# Reading a nanobody interface, one mutation at a time

The target is a DUF1499 domain-containing protein from Hyphomonadaceae.

Target sequence: MLNMSLKTVALCCASSLLLMACATTPAPAGDWLSFATLEPGLPTNRALACDPDICLAADASRPTATYDVSAKAVAAALLKLEPSADFRTEANGDIRARYVDTTAILRFRDDVDVLIRPVTDTSAKVAIYSRSRVGLSDLGKNGARIEALEKDLVTEFAG

Starting nanobody, numbered sequentially rather than by an antibody scheme: EVQLVESGGGLVQPGRSLTLSCAASGFTFDSSLMGWYRQAPGKQRELVAAIWFLIGYYADSVKGRFTISRDNAKNSIYLQMNSLRPEDTALYYCAKQRDRGFWVRFEDPYDYWGQGTQVTVSS

This is the structural model for those sequences.
């Protein structure tokens, strides 16, 4: 029988240890990124798309992308593109997503965090922070990932 | 305490449509991640579709043919299955993940299951 005292509270600070043996991706662990307090540091292995009303402590290299669809529609498109992503809603109406992008050949792991902010009932803007876990330079990979994701989202809404 | 009761299965011809229903009770419904699994004879259960608030997930094999929806007033989810094919023949289960606060991952294991409703697509 499962032990119900403080059961998983202490374990929530660790990665999920009960992986399904066959098809699981690594579970995200730890606290959700705060875009508001984010200080990205040197951009050599990371990229940030954000606006000053979302990222209060950082100057992003590019603004958010804005879409003429609801925040929930953006989230559904992102889920289709990244089925392993975690999703969270915030009290202010923001939708958060996070996932790990791993290249099949080199096994590099890059963390991607997304904030989807409703602008109107039928429009939203999207902040993205993409960064490598290791290495001094990403050779532009994280910036290219942001651009590719923005383009793929547009394609999902057109289709 | 959690109860999931499926209905709407049956025998239909290829190309026809069917709507499955799942009536739910015993938990806070409107913030729960719920979905439909299916299991064909000799196969593993597979996630067909899932819904969290209004955000929907679909397996590739059913995209464009199946639609998941929810009705919070009736504490129910539905699966509208159009253009049915023989390979859609399976026992269909309503399922729910355990609540984990305000975040979800659609592909994680589901913890609560209904008894299933049979869908058979045959000439």
């Amino acid at each position: 029988m499962l032990n119900m005292s403080l059961k998983t509270v202490a374990l929530c600070c660790a990665s999920s240890l009960l992986l399904m043996a066959c098809a699981t991706t690594p579970a995200p662990a730890g606290d959700w990124l705060s875009f508001a307090t984010l200080e990205p540091g040197l951009p050599t292995n990371r990229a940030l798309a954000c606006d000053p009303d979302i990222c209060l402590a950082a100057d992003a290299s590019r603004p958010t992308a804005t879409y003429d669809v609801s925040a929930k529609a953006v989230a559904a498109a992102l889920l289709k593109l990244e089925p392993s992503a975690d999703f969270r809603t915030e009290a202010n109406g923001d939708i958060r997503a996070r996932y790990v992008d791993t290249t099949a050949i080199l096994r590099f792991r890059d963390d991607v965090d997304v904030l989807i902010r409703p602008v109107t009932d039928t429009s939203a803007k999207v902040a993205i922070y993409s960064r490598s876990r290791v290495g001094l330079s990403d050779l532009g990979k994280n910036g290219a990932r942001i651009e590719a994701l923005e383009k793929d989202l547009v394609t999902e809404f057109a289709g | 305490e959690v109860q999931l009761v499926e209905s709407g299965g049956g025998l239909v011809q290829p190309g026809r449509s069917l709507t499955l229903s799942c009536a739910a009770s015993g938990f806070t419904f409107d913030s729960s991640l719920m979905g439909w699994y299916r299991q064909a004879p000799g196969k593993q259960r597979e996630l067909v579709a899932a819904i969290w608030f209004l955000i929907g997930y679909y397996a590739d094999s059913v995209k464009g043919r199946f639609t998941i929806s929810r009705d919070n007033a009736k504490n129910s989810i539905y699966l509208q299955m159009n253009s049915l094919r023989p390979e859609d023949t399976a026992l269909y289960y309503c399922a729910k993940q355990r609540d984990r606060g305000f975040w979800v991952r659609f592909e994680d294991p589901y913890d609560y299951w209904g008894q299933g409703t049979q869908v058979t697509v045959s000439s």

All structures and binding changes here are computed predictions, and none has been checked by experiment.

## Along the CDR3 loop

What happens when the nanobody takes the mutation R105->V? Predicted affinity falls sharply. R105 rests against the target's A27 and forms a salt bridge with its D86, whereas the valine variant has no reliable placement on the target. A short, neutral side chain cannot pair with an aspartate's charge, which probably explains the loss. The starting design remains the template, meaning the best design so far and the one each new variant is made from and compared with.

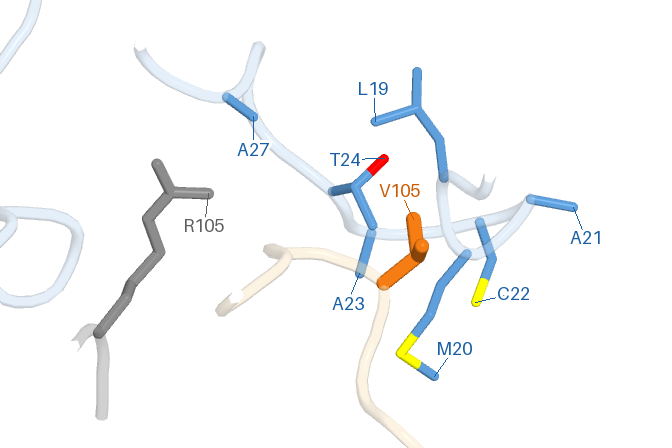
R105->V laid onto the template's pose, with the old side chain in gray, the new one in orange and target residues, including A23, T24 and A27, in blue. Only one of the repeated predictions is pictured each time, with dashes for its possible hydrogen bonds; the discussion ignores those that don't recur across predictions.

How does the loop respond to F102->G? This mutation is predicted to boost binding, and the variant becomes the template. F102 only grazes the target's F87, R88 and T89, and the same is true of glycine, so the contacts do not explain the gain. One possibility is that the loop settles more easily without a bulky ring that contributes little.

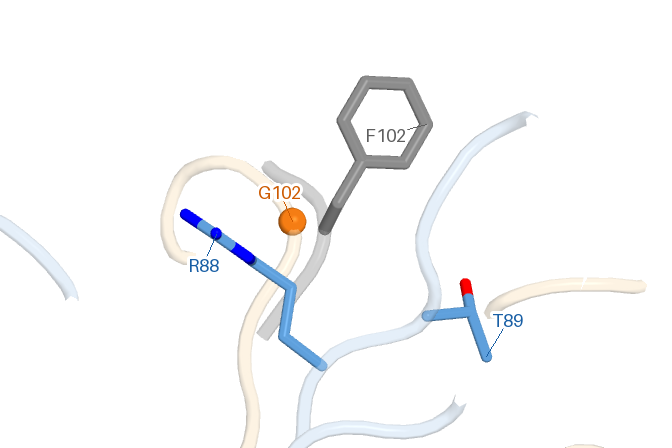
F102->G beside the target's R88 and T89.

Can a ring stand in for arginine, as in R105->F? Predicted binding is far weaker, so R105 stays. Its salt bridge to the target's D86 gives way to a complex that cannot be modelled with confidence. Phenylalanine supplies more bulk than valine but is just as uncharged, which suggests that filling the space is not enough.

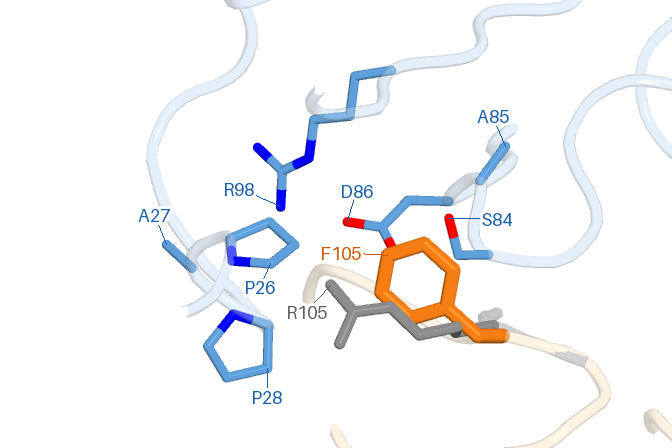
R105->F laid onto the template's pose, near target residues including A27, S84 and D86.

What does V104->T do? It is predicted to be very harmful, and the template keeps valine. The backbone of V104 hydrogen-bonds to the backbone of F87, in a strand of the target, but with threonine the docking becomes uncertain. Threonine has the same backbone groups and nearly the same shape, with a hydroxyl replacing a methyl. That polar group may be costly to bury beside the target's aromatic ring.

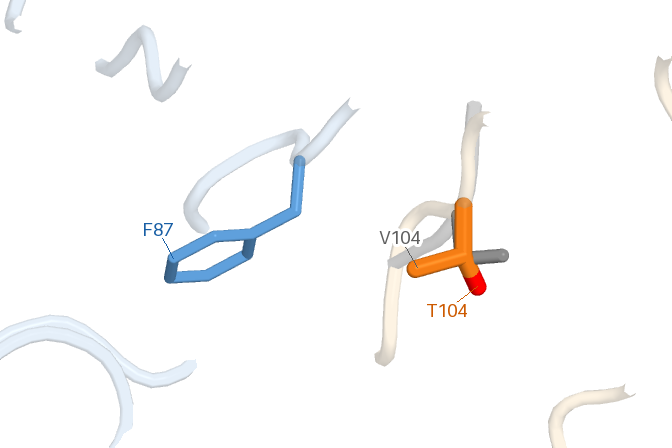
V104->T next to the target's F87.

And what of its neighbour, with W103->L? Predicted affinity drops steeply, and the mutation is set aside. Tryptophan spreads its broad ring system against the target's W32, D86 and R88, while the leucine variant finds no convincing binding position. Leucine's particular shape may suit this patch poorly, though there are no dependable new contacts to confirm that.

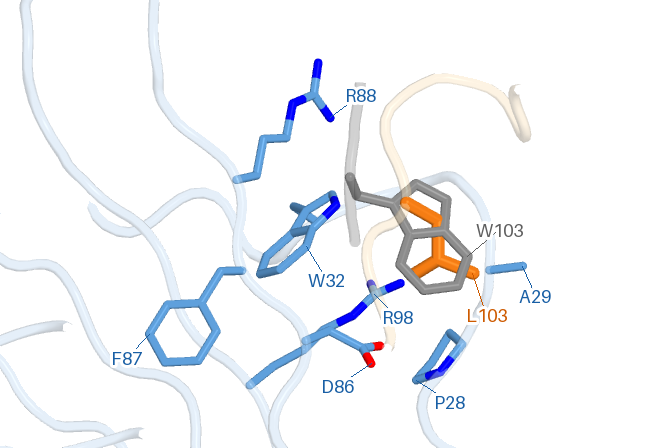
W103->L among target residues including W32, D86 and R88.

## The CDR2 side of the interface

Does removing a hydroxyl with Y57->F make a difference? It is predicted to diminish binding greatly, so Y57 is retained. The tyrosine lies against the target's L79 and P83, where a helix leads into a loop, and the variant cannot be placed with any certainty. Those contacts leave the result unexplained, since phenylalanine could in principle pack the same way. The hydroxyl might help to orient the ring or support the nanobody's own structure.

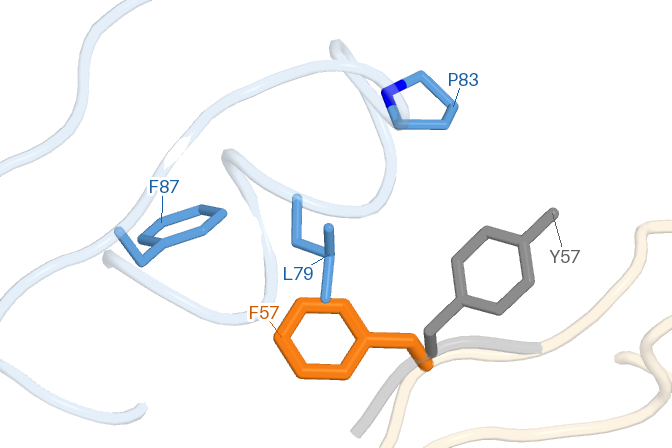
Y57->F laid onto the template's pose, with the target's L79, P83 and F87.

## The middle of CDR3 and its acidic flank

How does a much smaller side chain fare in W103->V? The swap is predicted to be harmless, but it offers no clear gain and the template is unchanged. Valine touches the target's W32, D86 and R88, just as tryptophan does. A large ring is apparently not essential here. Since valine is smaller than leucine, lost bulk alone cannot account for leucine's result either.

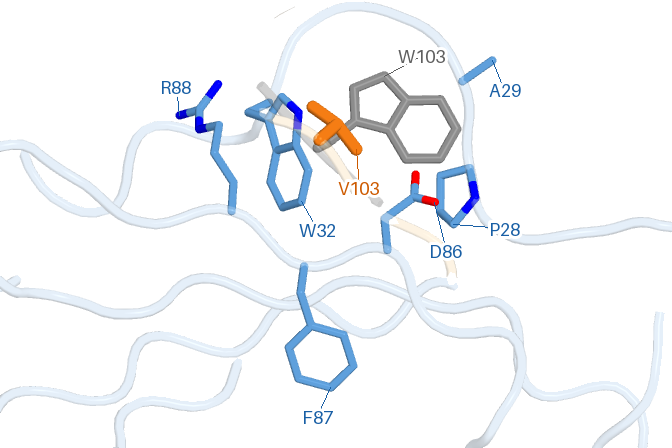
W103->V with target residues including W32, D86 and R88.

What if position 102 gets a side chain again, through G102->H? Predicted binding is about the same, and glycine stays. Histidine leans on the target's R88, where glycine only skims the stretch from F87 to T89. The added contact may be offset by a cost in loop freedom. Either way, glycine is not the only residue that suits this position, and closer contact need not raise predicted affinity.

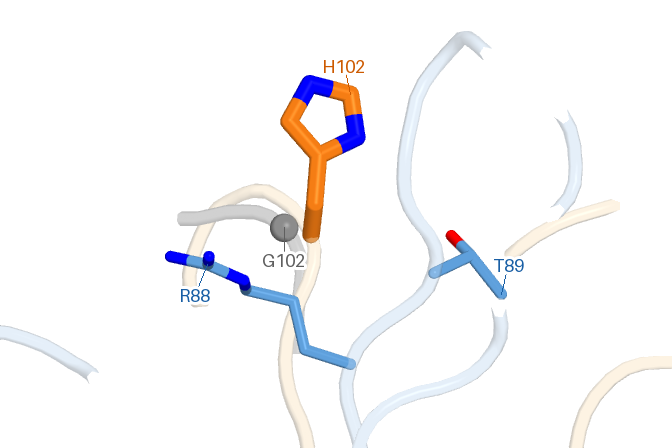
G102->H beside the target's R88 and T89.

Is a single ring as good as a double one in W103->F? Predicted affinity holds roughly steady, so the template keeps tryptophan. Phenylalanine preserves the packing against the target's W32 and D86 but gives up R88. This suggests that the R88 contact is dispensable when a suitable hydrophobic group covers the rest of the patch.

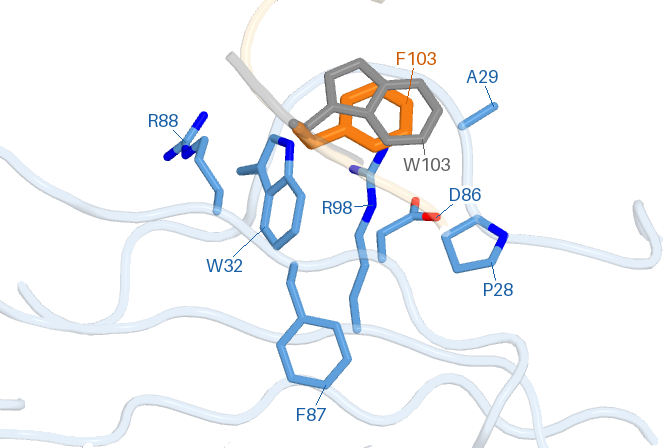
W103->F near target residues including W32, D86 and R88.

Would a polar ring serve at position 105, with R105->Y? The mutation is predicted to be severely harmful and is not carried forward. Arginine's salt bridge to the target's D86 is lost, and no trustworthy arrangement of the complex emerges. Tyrosine can donate a hydrogen bond, but like valine and phenylalanine it has no positive charge. That shared lack is the simplest reading of all three results.

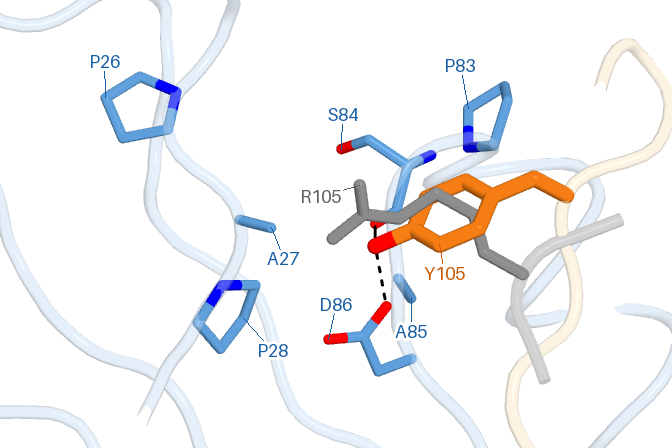
R105->Y with target residues including S84, A85 and D86.

What comes of D108->G, further along the loop? Predicted affinity rises substantially, making this variant the new template. Neither aspartate nor glycine holds a lasting contact with the target, and elsewhere the nanobody's I55 even loses its packing against the target's A75. The contacts therefore do not explain the gain. Glycine may allow a more favorable backbone shape, or removing a negative charge may help a loop that has to approach the target's D86.

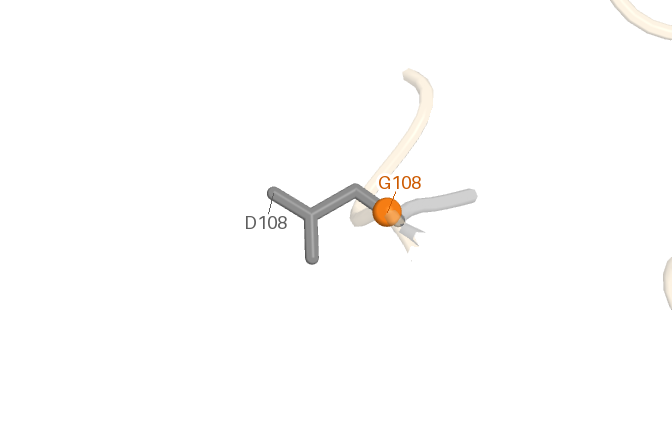
D108->G, with no target residue close enough to be drawn.

How does this template take W103->Y? Predicted binding is weaker, and tryptophan stays. Tyrosine keeps contact with the target's W32 and D86 and loses R88, the same pattern that phenylalanine shows without a penalty. The extra hydroxyl may be poorly accommodated, although the two variants come from different templates and so do not isolate its effect.

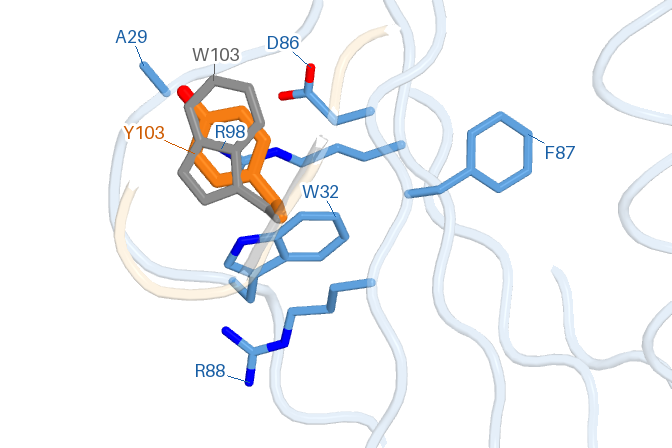
W103->Y among target residues including W32, D86, R88 and R98.

What is the effect of enlarging position 104 with V104->W? Predicted affinity falls a long way, leaving the template as it is. V104 both nestles against the target's F87 and hydrogen-bonds to its backbone, whereas the tryptophan variant has no well-defined bound position. A large ring could plausibly push the two backbones apart. Together with the threonine result, this points to a site that prefers something both compact and nonpolar.

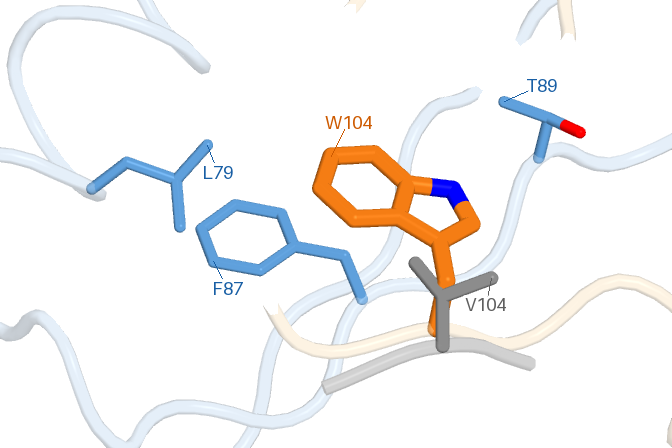
V104->W with the target's L79, F87 and T89.

What does a negative charge bring in W103->E? It is predicted to diminish binding, so it is not adopted. In place of tryptophan's packing on the target's W32, D86 and R88, glutamate touches and hydrogen-bonds to W32 and forms a salt bridge with the target's R98. It also brings its charge close to the negative D86. That repulsion, along with the lost packing and the cost of shedding water, may outweigh the new polar bonds.

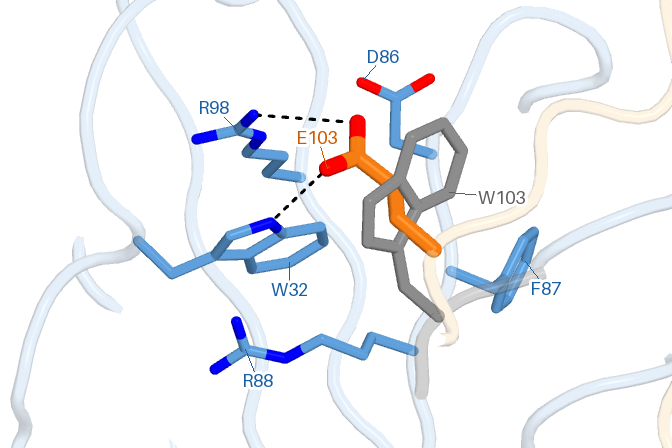
W103->E near target residues including W32, D86 and R98.

What about trading an acid for a small polar residue, E107->T? The mutation is predicted to be helpful and joins the template. E107 lies against the target's loop residues P83 and S84, while threonine touches only P83. Over in CDR2, I55 gains contact with the target's K72. A shorter, neutral side chain may let the nanobody seat itself better, though the effects of size and charge cannot be separated here.

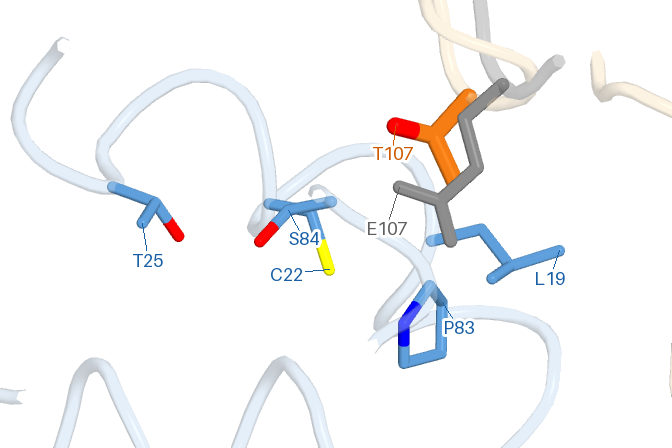
E107->T with target residues including P83 and S84.

## CDR2 between helix and strand

Does adding a hydroxyl with F53->Y change anything? Predicted affinity is essentially unchanged, and F53 is kept. Both rings sit against the target's K72, in a helix, and T89, in a strand, and tyrosine adds a hydrogen bond to T89. Elsewhere, the nanobody's W52 and W103 gain packing with the target's I95 and F87 respectively, and its G101 backbone hydrogen-bonds to the target's R88. Its I55, however, loses contact with K72. These shifts may cancel out, particularly as new hydrogen bonds often just replace ones made with water.

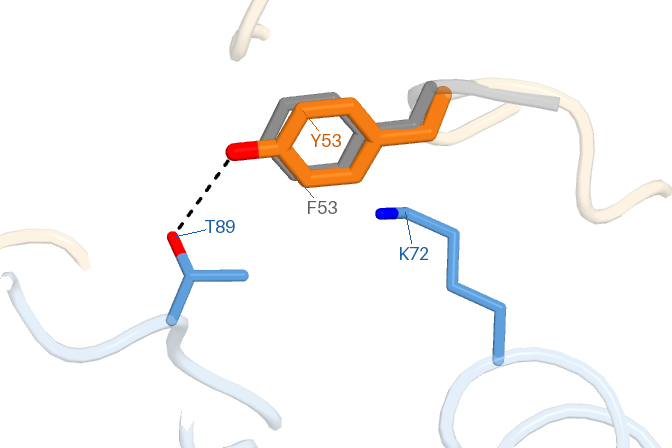
F53->Y beside the target's K72 and T89.

## The interface as a whole

The best design overall carries F102->G, E107->T and D108->G. Its predicted binding is far stronger than that of the starting nanobody, and its interface is modelled with confidence.

Final sequence: EVQLVESGGGLVQPGRSLTLSCAASGFTFDSSLMGWYRQAPGKQRELVAAIWFLIGYYADSVKGRFTISRDNAKNSIYLQMNSLRPEDTALYYCAKQRDRGGWVRFTGPYDYWGQGTQVTVSS

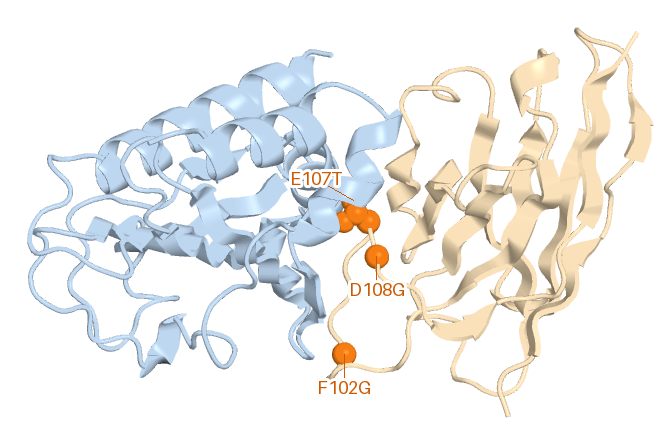
The whole final complex, with the target in pale blue, the nanobody in pale orange and the side chains that differ from the start as orange spheres.

The predictions favor a binder that lays CDR3 along the target's strand from D86 to T89. At binder position 105 they call for arginine, which pairs with the target's D86 and, in the final design, also hydrogen-bonds to the backbone of its S84. At 104 they favor a compact, nonpolar valine, with its backbone bonded to the target's F87. Position 103 accepts tryptophan, phenylalanine or valine against the target's W32 and D86, but tyrosine, glutamate and especially leucine are best avoided.

Mostly hydrophobic packing surrounds this core. The binder's Y57 covers the target's L79 and P83 and appears to need its hydroxyl, while position 53 takes either phenylalanine or tyrosine. The binder's W52, I55 and F106 also pack against the strand and helix, though no variant tests their importance.

The predicted gains all come from the flanks of the CDR3 core, with glycine replacing phenylalanine at 102 and small, neutral residues replacing the acids at 107 and 108. The predictions favor trimming these flanks while avoiding a neutral residue at 105 or a polar or bulky one at 104.